Mutating a minibinder against GTP cyclohydrolase

The target is GTP cyclohydrolase from Sphingomonadaceae.

Target sequence: MIVAILTYKTPLETVDLHRAAHIDWLRNRYADGSMLASGRQTPPTGGVLLLRGTRAAAEALLAEDPFAVHDVADYALHEFTPTMTAPGLEALAE

Starting binder sequence: NKTEEEKKEEVIEAMDRYFEDTLEATGDEEKAMAVSSKMKARLIELYEEGKYDYEDLALMIEN

Every structure and every verdict on binding here comes from a computed prediction, not a measurement.

Problem: If the binder is mutated from R to D at position 17, is it predicted to lose grip on the target?

Solution: No, its predicted grip stays about the same, so the starting design remains the incumbent, the best design so far. Either side chain at this helix 1 position only grazes target R40. Binder E62 loses its salt bridge to that arginine, at little apparent cost.

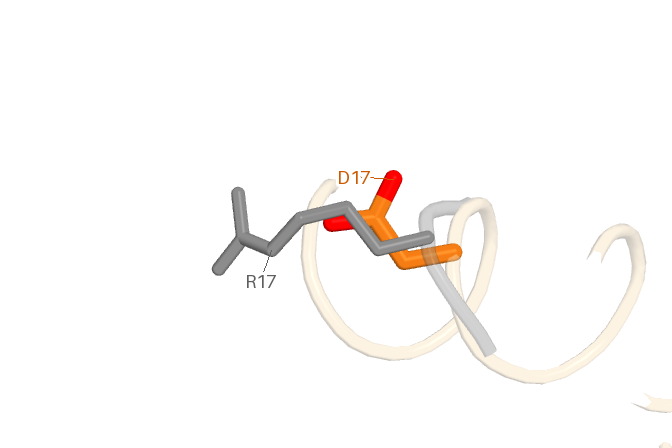
R to D at position 17, with no target residue near enough to draw; close-ups show the old side chain in gray, the new in orange and target residues in blue. Here and below, any dashes link polar atoms that lie close in one sampled model; only those that persist from model to model count as bonds in the text.

Problem: Do R to P at position 42 and N to W at position 63 affect predicted binding?

Solution: They seem to: predicted binding weakens, and the incumbent stays. Binder R42, in helix 2, only brushes target D16 and L17. The binder's terminal N63 rests against target I23 and L26 and hydrogen-bonds to target S38 and the backbone of G39. The mutant cannot be placed reliably. Proline may disrupt the helix, and tryptophan may be too bulky to replace a small amide.

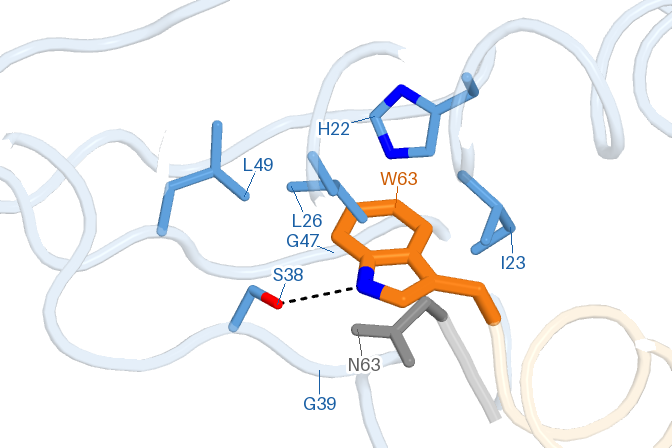
N to W at position 63, with target residues including I23, L26, S38 and G39.

Problem: Are E to K at position 13 and K to Q at position 40 harmful or helpful to the modelled complex?

Solution: Helpful, by prediction, and this mutant becomes the incumbent. Neither position, in helices 1 and 2 respectively, holds a steady target contact before or after. Elsewhere, binder Y18 trades its hydrogen bond to target D16 for packing against target P44, and binder Y52 stops packing against target D24. These shifts do not clearly explain the gain.

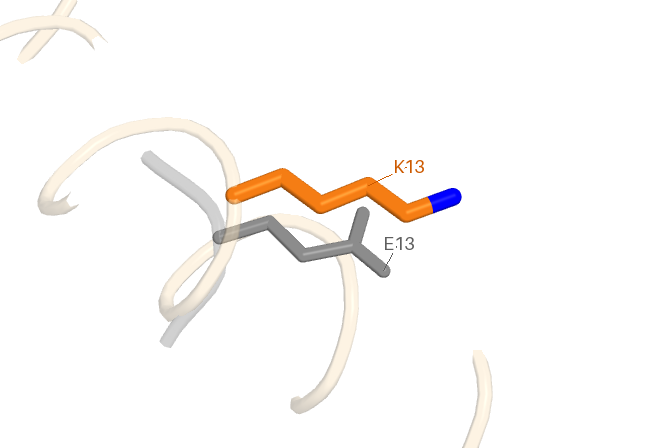
E to K at position 13, with no target residue near enough to draw.

Problem: Suppose the binder takes D to E at position 21 and M to E at position 60. What happens to predicted binding?

Solution: Predicted binding falls sharply, and both mutations are dropped. Binder D21, in helix 1, forms a salt bridge with target R40 and touches target T42. Binder M60, in helix 3, lies across target R19, A20 and I23, with a backbone hydrogen bond to that arginine. The mutant has no dependable bound structure. A charge may be costly on methionine's largely nonpolar patch, and the longer acid at 21 may fit its salt bridge poorly.

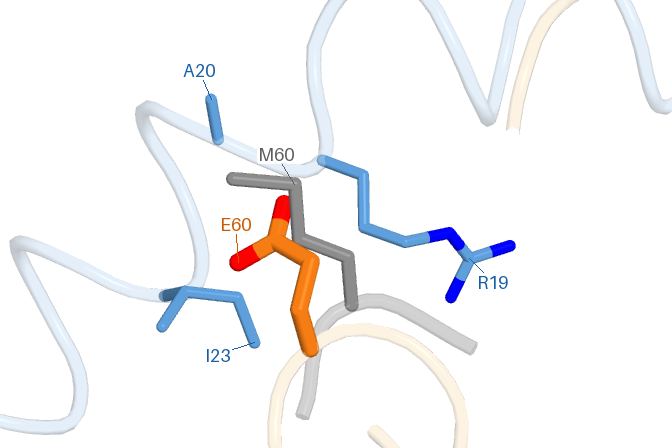
M to E at position 60, with target R19, A20 and I23.

Problem: With K to E at position 13 and M to L at position 15, would the binder's modelled grip loosen?

Solution: No, it is predicted to tighten, and this mutant is the new incumbent. Position 13 regains its original glutamate, while binder Q40 is retained. Neither helix 1 position makes steady contact with the target in either form, so contacts do not explain the gain. Leucine might steady the binder's fold, but its effect is not isolated.

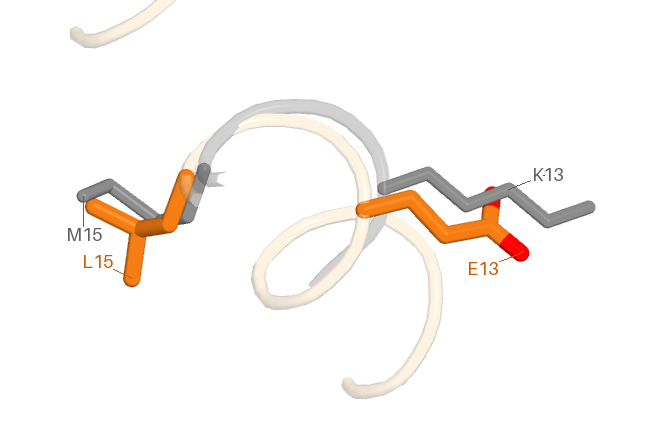
K to E at position 13 and M to L at position 15, with no target residue near enough to draw.

Problem: Do Y to L at position 18 and T to D at position 22 change how well the binder is expected to bind?

Solution: They appear to: predicted binding is far weaker, and the incumbent stands. In helix 1, leucine lies against target R40 and P44 as tyrosine does, and aspartate, like threonine, only skims target P44. However, binder D21 loses its packing with target T42, as does binder R42 with target D16. These modest changes hardly explain so large a drop. The missing ring or the added charge could be responsible.

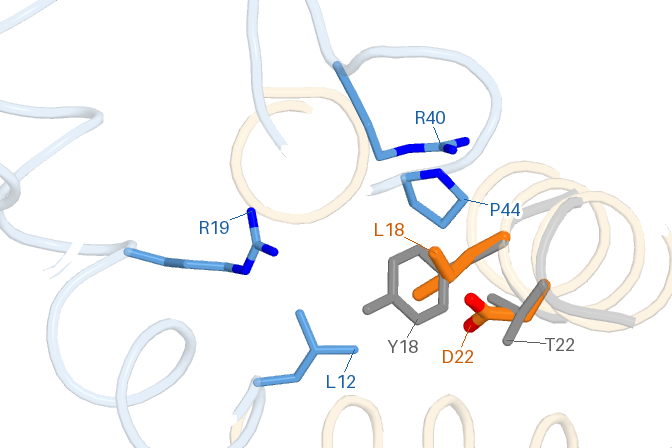
Y to L at position 18 and T to D at position 22, with target L12, R19, R40 and P44.

Problem: Do A to S at position 25 and R to W at position 42 help or harm the modelled complex?

Solution: They are predicted to harm it greatly, and neither is kept. Serine in helix 1 preserves alanine's contact with target P43, and tryptophan in helix 2 preserves arginine's with target D16, but binder L46 comes off target A20. The bulky ring may displace helix 2, and it removes a positive charge beside an acid. Serine may also weaken its own helix.

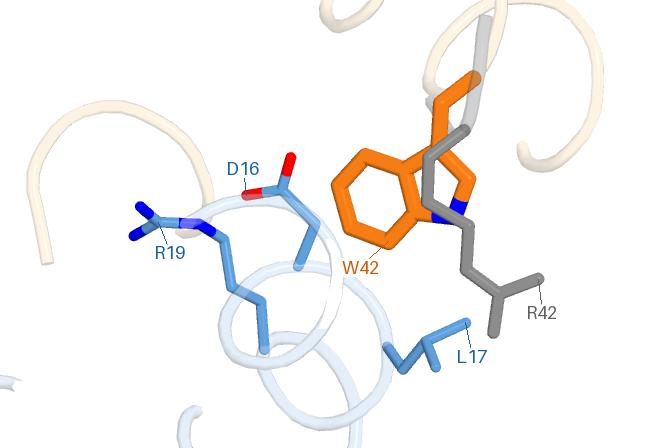
R to W at position 42, with target D16, L17 and R19.

Problem: Suppose the mutation is Y to F at position 52. What happens to predicted binding?

Solution: Predicted binding decreases steeply, and the tyrosine stays. From a loop, binder Y52 leans on target A20 and hydrogen-bonds to target D24. Phenylalanine keeps the ring but lacks the hydroxyl, which suggests that this bond matters, although the mutant's placement is too uncertain to show its contacts.

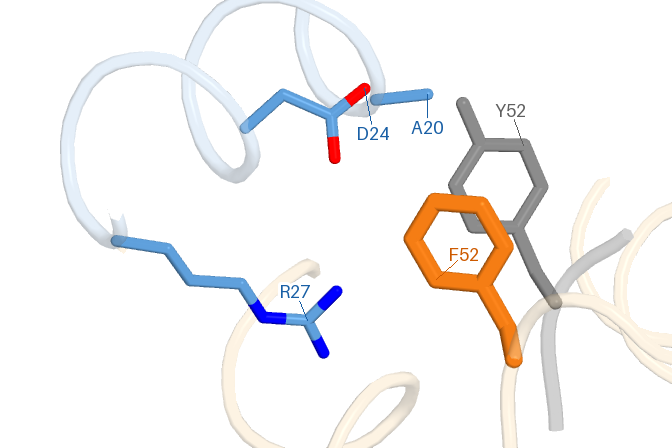
Y to F at position 52, with target A20, D24 and R27.

Problem: If the mutant with L to S at position 59 were made, would it be expected to lose grip?

Solution: Yes, its predicted grip loosens greatly, and the incumbent holds. Binder L59, in helix 3, sits against target I23, which the small, polar serine scarcely reaches. Other contacts rearrange: binder Y18 regains its hydrogen bond to target D16, for example, while binder K38 loses a salt bridge with target E13. Lost hydrophobic packing is the likeliest cause of the drop.

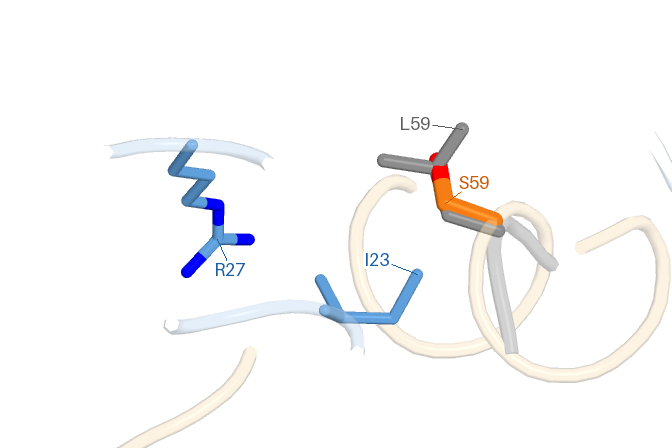
L to S at position 59, with target I23 and R27.

Problem: Is predicted binding affected by D to S at position 21 together with L to Q at position 59?

Solution: It seems so: predicted binding weakens severely, and the mutant is discarded. No trustworthy bound arrangement emerges. Serine cannot reproduce binder D21's salt bridge to target R40, and glutamine puts a polar group where leucine meets target I23. Either could hurt, and both readings agree with the earlier mutants at these positions.

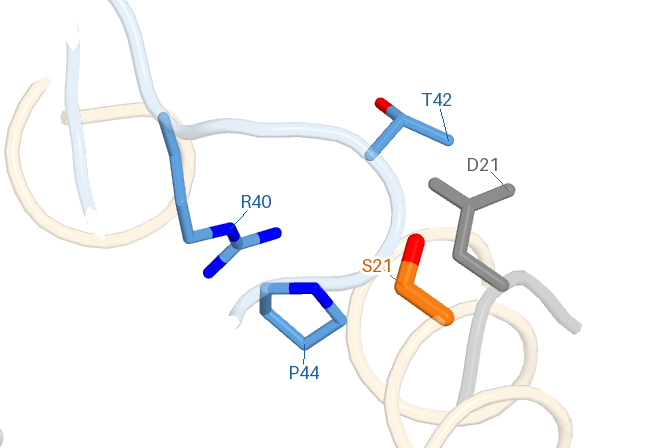
D to S at position 21, with target R40, T42 and P44.

Problem: Are A to L at position 25 and D to R at position 56 harmful or helpful to the modelled complex?

Solution: Very harmful, by prediction, so the incumbent is unchanged. Binder A25 sits against target P43, and binder D56, in helix 3, forms a salt bridge with target R27. The mutant's contacts cannot be read with confidence. Arginine would probably turn that attraction into repulsion, and leucine may crowd a site that suits alanine.

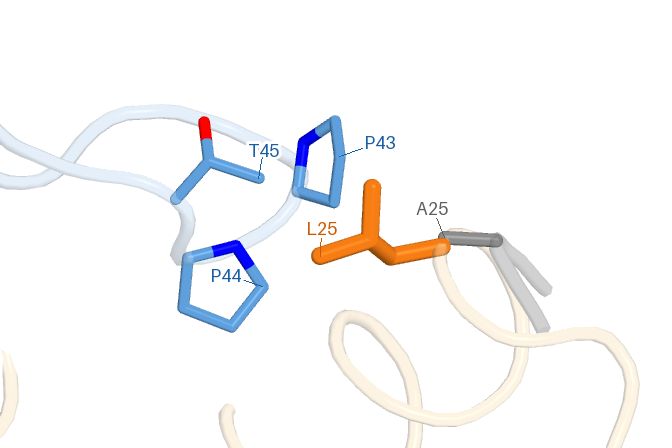
A to L at position 25, with the mutant laid onto the incumbent's pose beside target P43, P44 and T45.

Problem: Suppose the binder takes K to N at position 38 and M to Y at position 60. What happens to predicted binding?

Solution: Predicted binding drops a long way, and neither mutation is carried forward. Binder K38, in helix 2, lies against target E13 and forms a salt bridge that neutral asparagine cannot make. Rigid tyrosine may fit target R19, A20 and I23 less well than flexible methionine does. With two mutations and no reliable model of the complex, the cause stays open.

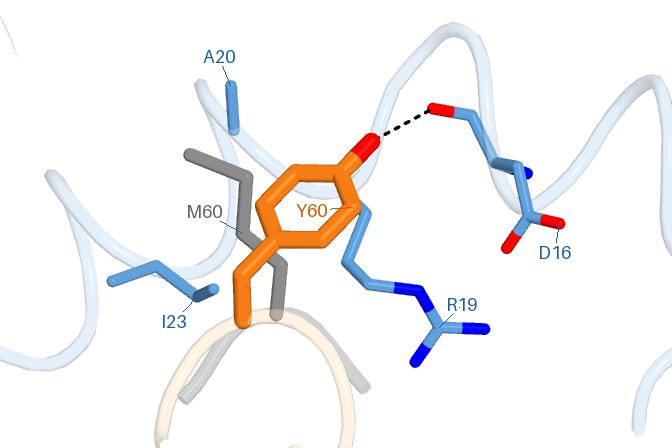
M to Y at position 60, with target D16, R19, A20 and I23.

Problem: Would T to I at position 22 loosen the binder's modelled grip?

Solution: No, its predicted grip tightens, and this mutant becomes the incumbent. Threonine in helix 1 only grazes target P44, whereas isoleucine settles against target L12, a hydrophobic pairing that plausibly explains the gain. Nearby, binder Y18 leaves target P44 to pack and hydrogen-bond with target D16. Binder D21 shifts from target T42 to P44, and binder A25 loses its packing with target P43.

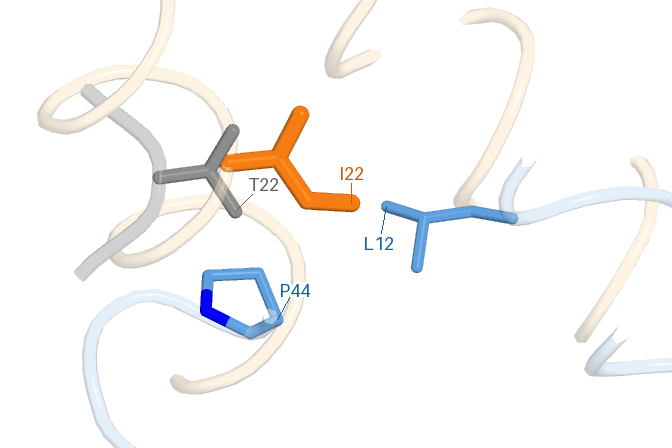
T to I at position 22, with target L12 and P44.

Problem: Do V to A at position 35 and K to R at position 38 affect predicted binding?

Solution: They do not appear to: predicted binding is about level, and the incumbent stays. In helix 2, valine covers target L12 and E13, while alanine just brushes that leucine. Arginine packs and forms a salt bridge with target E13, which the incumbent's lysine now hardly reaches. The loss and gain may cancel, though helix 1 contacts also shift, with binder Y18 moving from target D16 to P44.

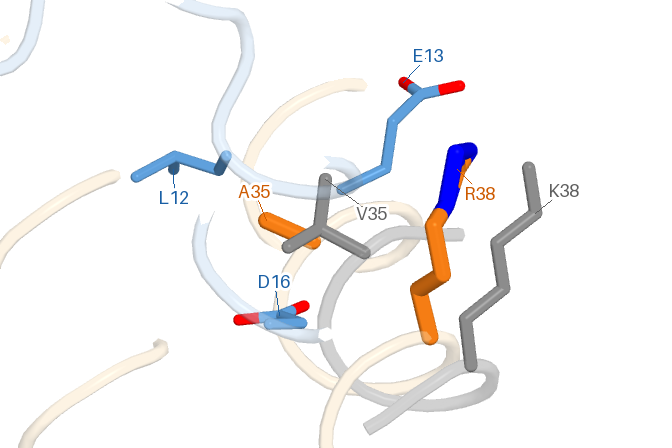
V to A at position 35 and K to R at position 38, with target L12, E13 and D16.

Problem: In the incumbent that now carries I22, is Y to F at position 52 harmful or helpful to the modelled complex?

Solution: Harmful: predicted binding is weaker, and tyrosine is kept. Phenylalanine still meets target A20 but loses both the packing and the hydrogen bond with target D24. Binder Y18 also gives up its hydrogen bond to target D16. Both tests of this mutation suggest that the hydroxyl at 52 is valuable.

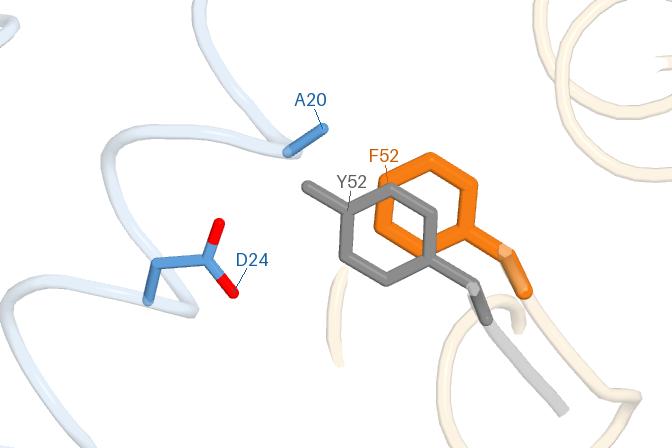
Y to F at position 52, with target A20 and D24.

Problem: Suppose the mutation is E to Q at position 9. What happens to predicted binding?

Solution: Predicted binding stays roughly put, and the mutation is not adopted. Neither side chain at this helix 1 position has a lasting target contact, which probably explains why removing the charge matters little.

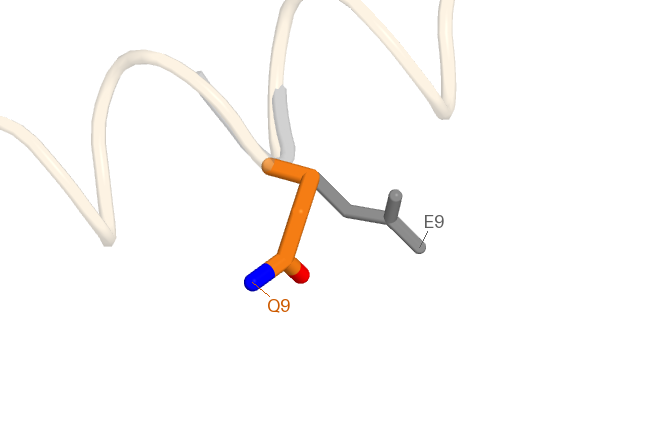
E to Q at position 9, with no target residue near enough to draw.

The best design overall carries M to L at position 15, T to I at position 22 and K to Q at position 40. Its interface is confidently modelled, and it is predicted to bind far better than the starting design.

Final binder sequence: NKTEEEKKEEVIEALDRYFEDILEATGDEEKAMAVSSKMQARLIELYEEGKYDYEDLALMIEN

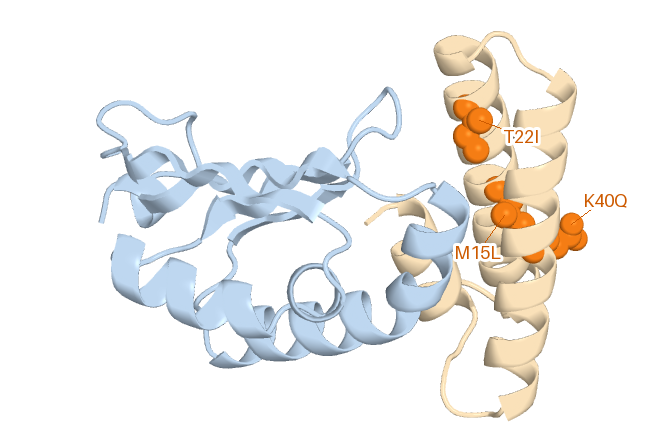
The final complex, with the target in pale blue, the binder in pale orange and side chains that differ from the start as orange spheres.

The predictions favor hydrophobic side chains along the target's helical face: binder I22 and V35 at target L12, binder L46 at target A20, and binder L59 and M60 near target I23. They favor polar partners for the target's charges, namely aspartate at 21 for target R40, aspartate at 56 for target R27 and tyrosine at 52 for target D24. The final model also pairs binder Y18 and M39 with target D16, binder K51 with target D24, and binder residues 61 to 63 with the target strand from S38 to R40.

The evidence is clearest at binder positions 22, 52 and 59, each mutated alone: the predictions prefer isoleucine to threonine, tyrosine to phenylalanine and leucine to serine, respectively. Paired mutations warn more tentatively against replacing binder Y18, D21, A25, M60 or N63, reversing the charge at 56, or placing proline or tryptophan at 42.